The target is an acyl carrier protein.

Target sequence: MNQTQQPSPSRTDGTDGPAGGHPAGGRPTAGAVTGWVLAFLAELLDVSPDEIDPATPLDELGVDSATVLVMCAGLAAEFGIPVRPRDVLDHFTADAVGEHLSAPLPAGV

Starting nanobody, numbered sequentially along the chain: QLQLVESGGGLVQAGGSMRLSCAASRNTYGSLVGWHRQAPGKQRELVAKILAVDTRYADSVKGRFTISRDNTKNTVYLQMNSLKVEDTAVYYCAAYKFAEEIWYWGQGTQVTVSS

Computed backbone of the complex, before any changes:
């Protein structure tokens, strides 16, 4: 039984198509990564993801170096990809992380 | 699909301790994981939740219960101390996958606290 009607609060956002966007061994979509970042921060800040502008610099949301390490581990666990601190620090908005982690890797890296 | 299996429930005397385990089929570090309980005749309620290392508790269990994780085992724990008869319930592990926007639930484990 994978998912049944459950008595729990739902996070309602009418997302269509393939759920989640974290295929095993593949690149996640930009929207899935950005969505993860927004939902993660919203949970920490006790707000709705809709209250966070994806273009807001993450330091303005209270993200410090310790939080970046947690985000890297969380993103890696969620999407099955390696995530380094520079992948977040050099792309310091939810949108920028999403664009960066969904982009093809350069050849030979 | 994420599967969650609770274990560790049973019968314990009031004042005693018990540890519940929630074994996940995949790493849940990037998910919100929580313990909920449902006593007979009552609605299911959140007991404790963990996001990465950030933990939060219902007022009724603060100071007595501790949620923790061992990522090497994909397992989240609920240590329950100073148990009271009113802690008697079926305890459920749940995880919210942010990217999927889906809650996953375990089957529950019974905890019975006798006076």
């Amino acid at each position: 039984m994978n998912q049944t009607q459950q008595p729990s609060p739902s996070r309602t956002d009418g997302t269509d198509g393939p759920a989640g966007g974290h295929p095993a061994g593949g690149r996640p979509t930009a929207g899935a990564v950005t969505g993860w970042v927004l939902a993660f921060l919203a949970e920490l800040l006790d707000v709705s993801p809709d209250e966070i502008d994806p273009a807001t610099p993450l330091d303005e949301l209270g993200v410090d170096s310790a939080t970046v390490l947690v985000m890297c581990a969380g993103l890696a666990a969620e999407f099955g990809i390696p995530v380094r601190p520079r992948d977040v620090l050099d792309h310091f908005t939810a949108d920028a992380v999403g664009e960066h982690l969904s982009a093809p890797l350069p050849a030979g890296v | 699909q994420l599967q969650l299996v609770e274990s560790g429930g049973g019968l314990v005397q009031a004042g005693g301790s018990m540890r519940l385990s929630c074994a996940a089929s995949r790493n849940t570090y990037g998910s919100l994981v929580g313990w909920h309980r449902q006593a007979p005749g009552k609605q299911r309620e959140l007991v404790a939740k963990i996001l990465a290392v950030d933990t939060r508790y219902a007022d009724s269990v603060k100071g007595r219960f501790t949620i923790s994780r061992d990522n090497t085992k994909n397992t989240v724990y609920l240590q329950m101390n100073s148990l009271k008869v009113e802690d008697t319930a079926v305890y459920y592990c749940a995880a919210y996958k942010f990217a999927e926007e889906i809650w996953y639930w375990g089957q529950g484990t019974q905890v019975t606290v006798s006076s």

Every structure described here, and every gain, loss or tie in binding, is computed rather than measured.

## Candidate 1: Y96N

With Y96N, the nanobody is predicted to bind more loosely than the starting design. Neither residue at this CDR3 position touches the target steadily, yet the pose shifts and binder G30 loses its backbone hydrogen bond to target W36, among other rearrangements. The tyrosine may support the binding loops indirectly.

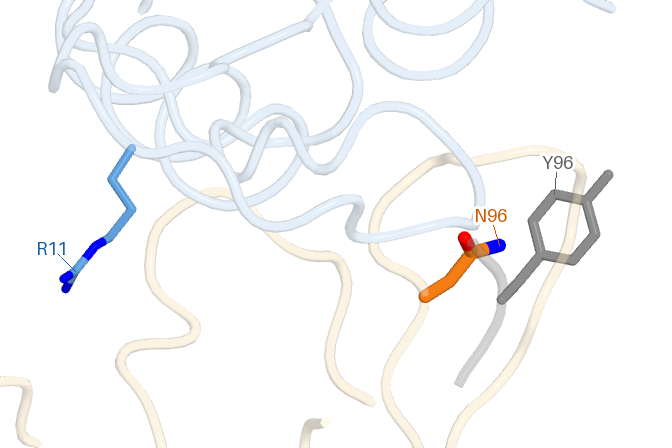
Y96N near target R11, with the old side chain in gray, the new one in orange and target residues in blue. Only one of the repeated predictions is pictured each time, with dashes for its possible hydrogen bonds; the description keeps to bonds found in a majority of the models.

## Candidate 2: G30E

The G30E variant's modelled grip is far looser than before. In CDR1, G30 hydrogen-bonds through its backbone to target W36, whereas the glutamate variant has no reliable pose. Such a close backbone approach probably leaves little room for a side chain.

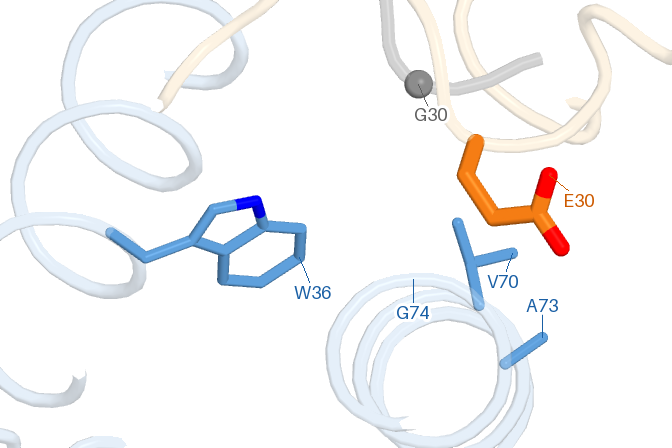
G30E beside target W36, V70, A73 and G74.

## Candidate 3: Y96Q

Y96Q is predicted to be strongly affinity-reducing. The tyrosine has no steady target contact to lose, but with glutamine the nanobody cannot be placed confidently. Both amides fare poorly here, suggesting that the aromatic ring helps organize CDR3.

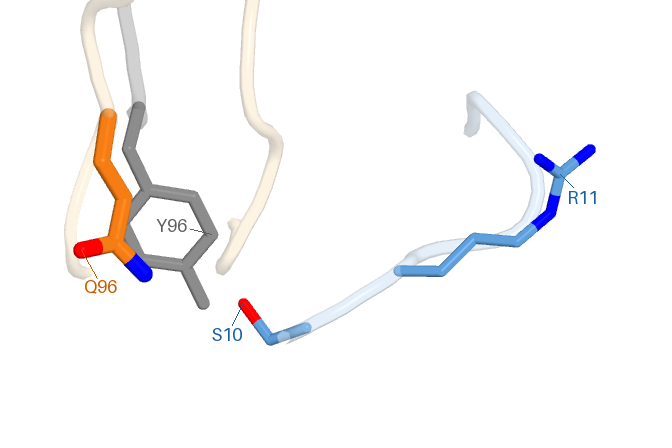
Y96Q with target S10 and R11.

## Candidate 4: G30Y

For complex formation, the computed consequence of G30Y is a large loss. No dependable pose replaces the one in which glycine bonds to target W36. A bulky ring does poorly just as an acid does, which points toward crowding as the shared problem.

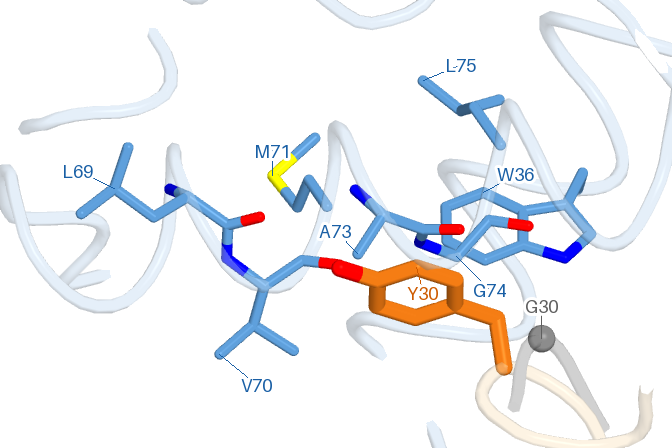
G30Y laid onto the earlier pose, among target W36, V70, A73 and G74.

## Candidate 5: L51N

With L51N, the nanobody is expected to bind far more loosely. This CDR2 leucine rests against target F40, E43 and L44, while the variant's placement is uncertain. A shorter, polar amide is probably a poor match for that largely hydrophobic helix face.

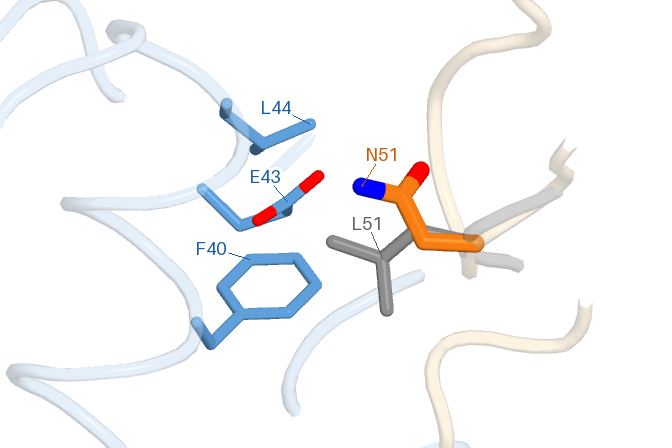
L51N laid onto the earlier pose, facing target F40, E43 and L44.

## Candidate 6: R56F/E101N/W103T

The predicted grip of R56F/E101N/W103T is much looser than before. In CDR2, R56 hydrogen-bonds to the backbone of target L44, which a phenylalanine side chain cannot do. In CDR3, E101 has no steady partner and W103 only grazes the target's N-terminal stretch. The variant has no trustworthy pose, and no single substitution can be blamed.

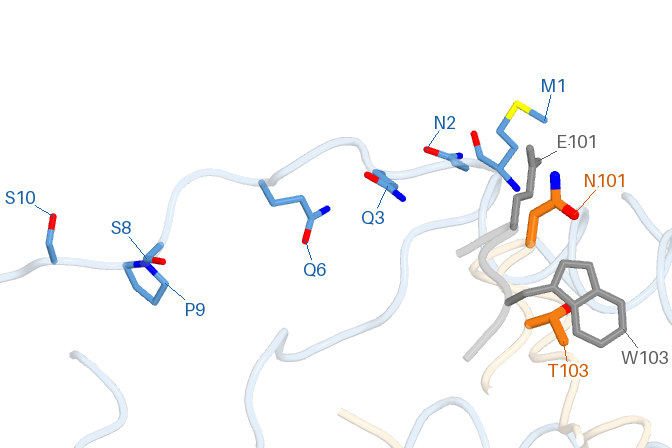
W103T and E101N near target Q3, S8 and S10.

## Candidate 7: L32Y/R56Q/Y96N

L32Y/R56Q/Y96N is computed to reduce affinity sharply. It replaces a CDR1 leucine lying against target E43, the arginine bonded to target L44, and the CDR3 tyrosine. No convincing pose emerges. Y96N alone costs less, so the other substitutions probably add to the damage, in unknown shares.

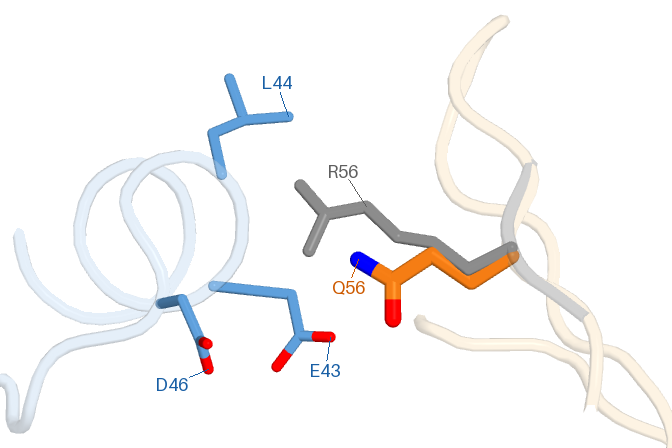
R56Q laid onto the earlier pose, beside target E43, L44 and D46.

## Candidate 8: K97T

K97T brings a predicted gain in complex formation and becomes the running best. The CDR3 lysine forms a salt bridge with target E78, while threonine only brushes that residue in a shifted pose. Losing a salt bridge does not explain a gain, but the shorter side chain may let the loop settle more comfortably.

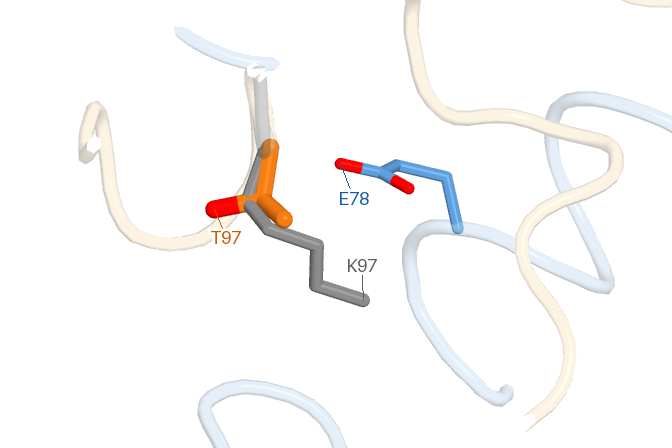
K97T and target E78, with the old binder laid onto the new pose.

## Candidate 9: I102R

With I102R added, the nanobody is predicted to bind more tightly, and the substitution is carried forward. The CDR3 isoleucine has no steady target contact. The pose shifts and the arginine ends up near target R11, a like charge that would ordinarily repel it, so the contacts leave this result unexplained.

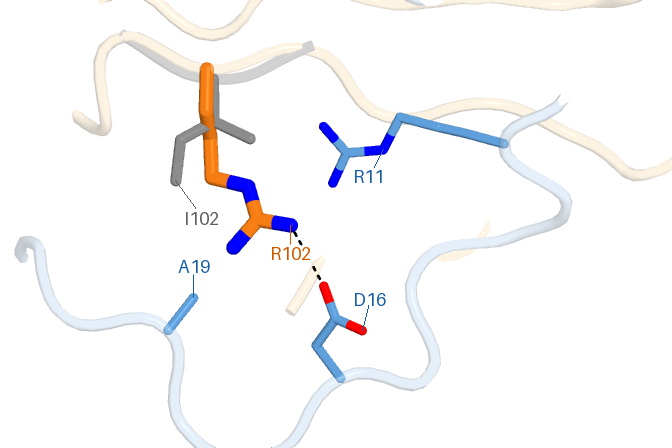
I102R near target R11, D16 and A19, with the old binder laid onto the new pose.

## Candidate 10: G30S

The G30S variant's computed grip is far looser than that of the running best. Serine keeps the backbone bond to target W36, meets target G74, A77 and E78, and adds hydrogen bonding to E78. However, the pose moves and binder Y29 loses contact with target A77. Even a small side chain seems to disturb the fit here, despite its extra contacts.

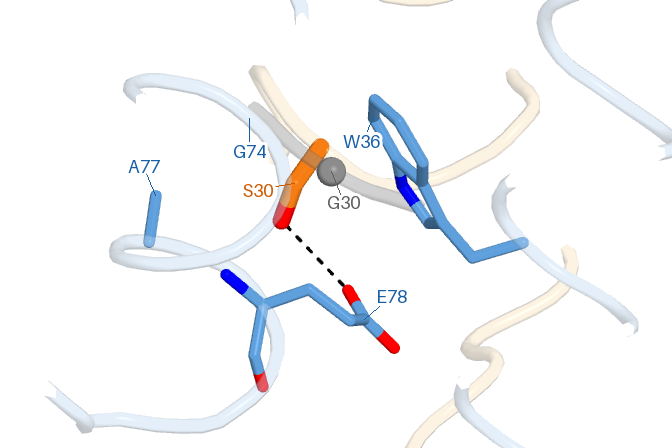
G30S among target W36, G74, A77 and E78.

## Candidate 11: T97H

T97H is modelled as affinity-reducing. Histidine presses against target E78, which threonine only skims, but the pose shifts, separating binder V53 from target V70 and binder A99 from target E78. Threonine outranks both lysine and histidine, consistent with a preference for a compact residue.

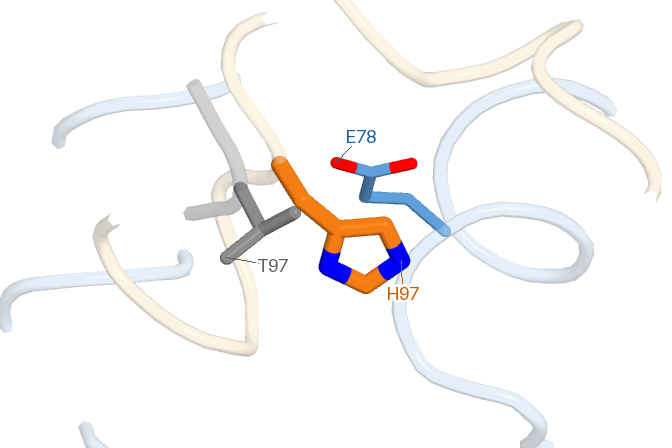
T97H next to target E78.

## Candidate 12: S31N/A52V/D54I

The expected effect of S31N/A52V/D54I on complex formation is a gain, and all three join the running best. In CDR1, N31 preserves serine's hydrogen bonding to target E78. In CDR2, A52 only grazes target F40 and V70, whereas valine sits against W36 and V70. Binder D54 contacts target E43, while isoleucine also covers F40 and L44.

Removing an acid beside an acid and burying more hydrophobic surface plausibly outweighs the packing lost at binder Y29, R56 and A99. The credit belongs to the set, since none is tested alone.

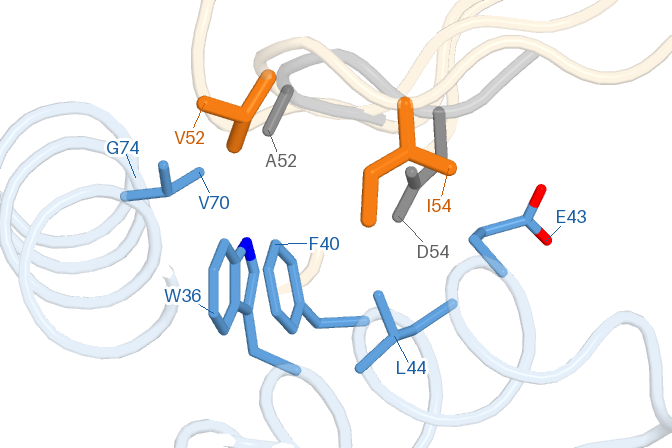
D54I and A52V against target W36, F40, E43, L44 and V70.

## Candidate 13: L32V/I54F/R56L

With L32V/I54F/R56L, predicted binding is looser. Binder F54 covers the same residues as isoleucine, and V32 loses leucine's light touch on target E43. Binder L56 gives up arginine's salt bridge to target D46 and its hydrogen bonds to the backbone of target E43 and L44. That loss is a plausible contributor, though the shifted pose also pulls binder L51 off target F40.

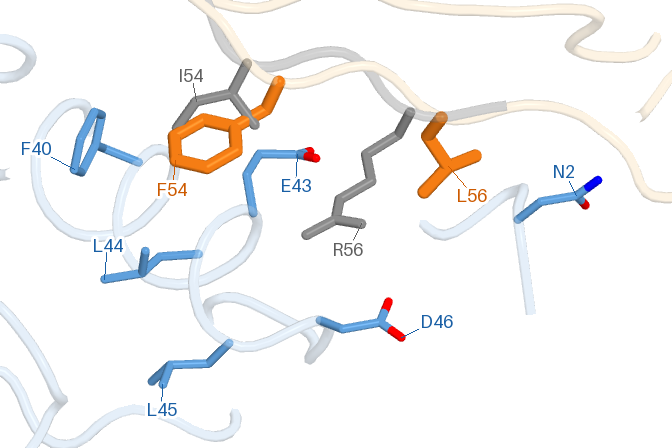
I54F and R56L with target F40, E43, L44 and D46.

## Candidate 14: L32R/V52I/F98Y

The modelled grip of L32R/V52I/F98Y is much looser. Binder R32 finds no steady partner, I52 extends valine's contacts to target F40 and G74, and Y98 in CDR3 retains phenylalanine's contacts. Meanwhile, binder N31 loses its backbone bond to target E78, and binder L51 leaves target A39. The larger side chains may crowd the interface, but their effects cannot be separated.

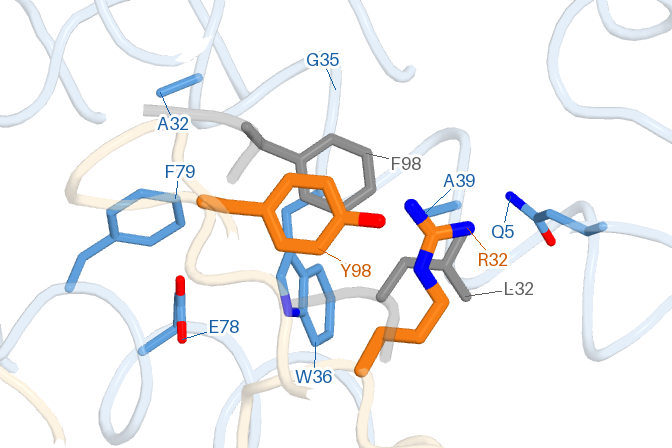
F98Y and L32R with target G35, W36, A39, E78 and F79.

## Candidate 15: R56Y

R56Y is predicted to lower affinity. Tyrosine still lies against target D46 in a shifted pose, but the salt bridge and the bonds to the backbone of target E43 and L44 are gone. This single substitution suggests that arginine's charge and hydrogen-bond donors matter at the end of this target helix.

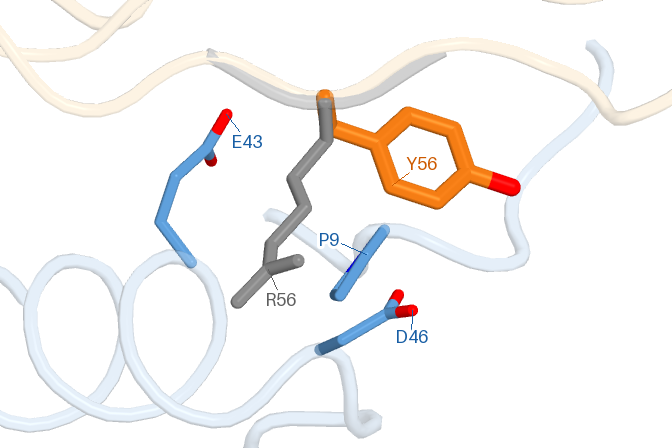
R56Y near target P9, E43 and D46, with the old binder laid onto the new pose.

## Candidate 16: Y104S

Y104S makes essentially no difference to computed complex formation and is not kept. The pose shifts, but neither residue at this CDR3 position contacts the target steadily, which may explain the tolerance.

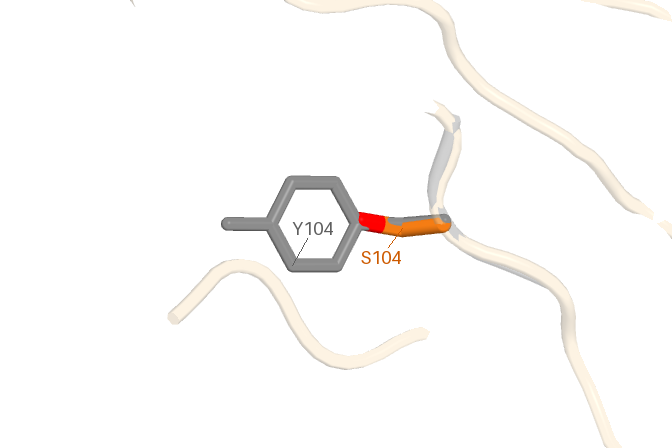
Y104S with the old binder laid onto the new pose and no target residue close enough to draw.

## Candidate 17: V52H

With V52H, the nanobody is expected to bind far more loosely. Valine nestles against target W36 and V70. Histidine leaves W36 and hydrogen-bonds to the backbone of target V70 and G74, while the shifted pose takes binder Y29 off target A73. The new polar bonds apparently cannot replace a compact hydrophobic fit.

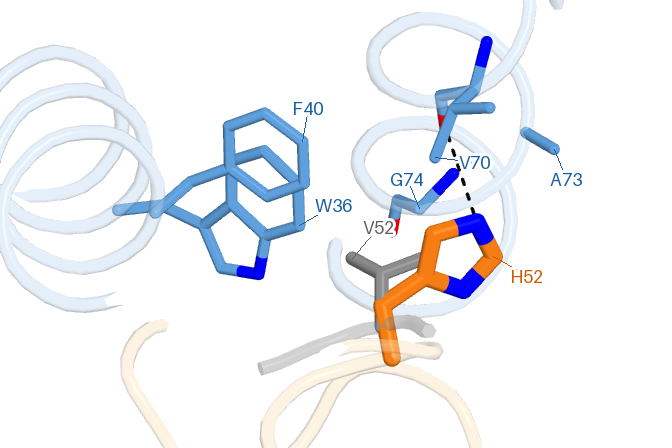
V52H among target W36, F40, V70, A73 and G74.

## Candidate 18: A99Y

The A99Y variant's predicted grip is about the same as before, so the running best keeps alanine. Both CDR3 residues contact target F79 and bond through their backbone to target E78. Tyrosine also reaches target P23 and P28 as the pose shifts, but those contacts seem to add little.

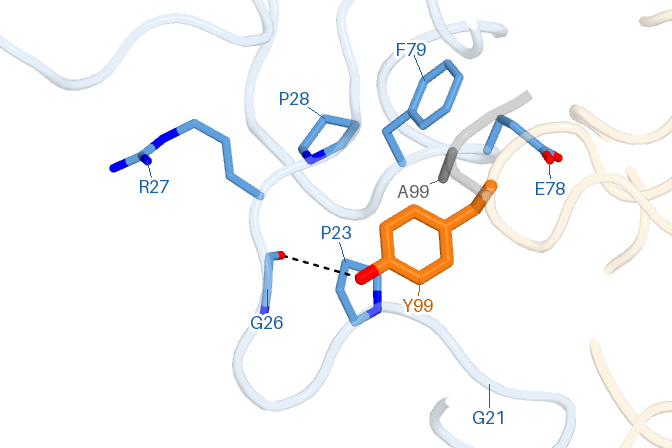
A99Y beside target P23, P28, E78 and F79.

## The overall best and what the target favors

The best design is candidate 12, which carries S31N/A52V/D54I/K97T/I102R. It has a confidently modelled interface and is predicted to bind far better than the start.

Final sequence: QLQLVESGGGLVQAGGSMRLSCAASRNTYGNLVGWHRQAPGKQRELVAKILVVITRYADSVKGRFTISRDNTKNTVYLQMNSLKVEDTAVYYCAAYTFAEERWYWGQGTQVTVSS

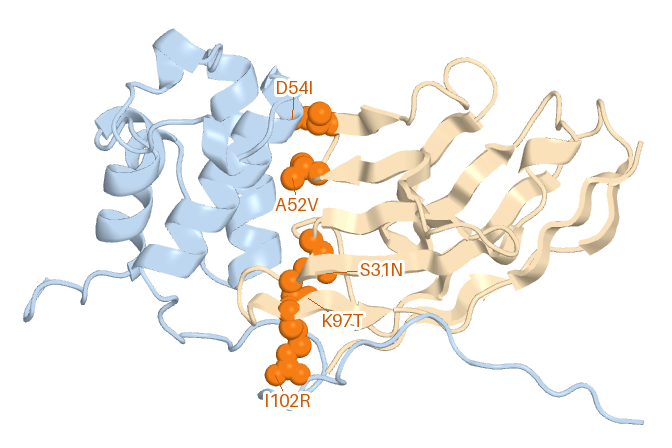
The whole final complex, with the target in pale blue, the binder in pale orange and side chains that differ from the start as orange spheres.

The predictions favor hydrophobic coverage of the target's helices. Binder L51, V52 and I54 together cover target W36, A39, F40, L44 and V70, while binder F98 spans target W36, A39 and F79. Polar contacts complete the interface: binder K49 pairs with target E43, binder R56 engages target D46 and the neighboring backbone, and binder N31 and A99 hydrogen-bond to target E78.

On the binder, the predictions also favor glycine at 30, tyrosine at 96, a compact threonine at 97 and, for unclear reasons, arginine at 102. Positions 99 and 104 tolerate the substitutions tried. What they disfavor is a side chain at 30, polar replacements at 51 or 52, and giving up the arginine at 56.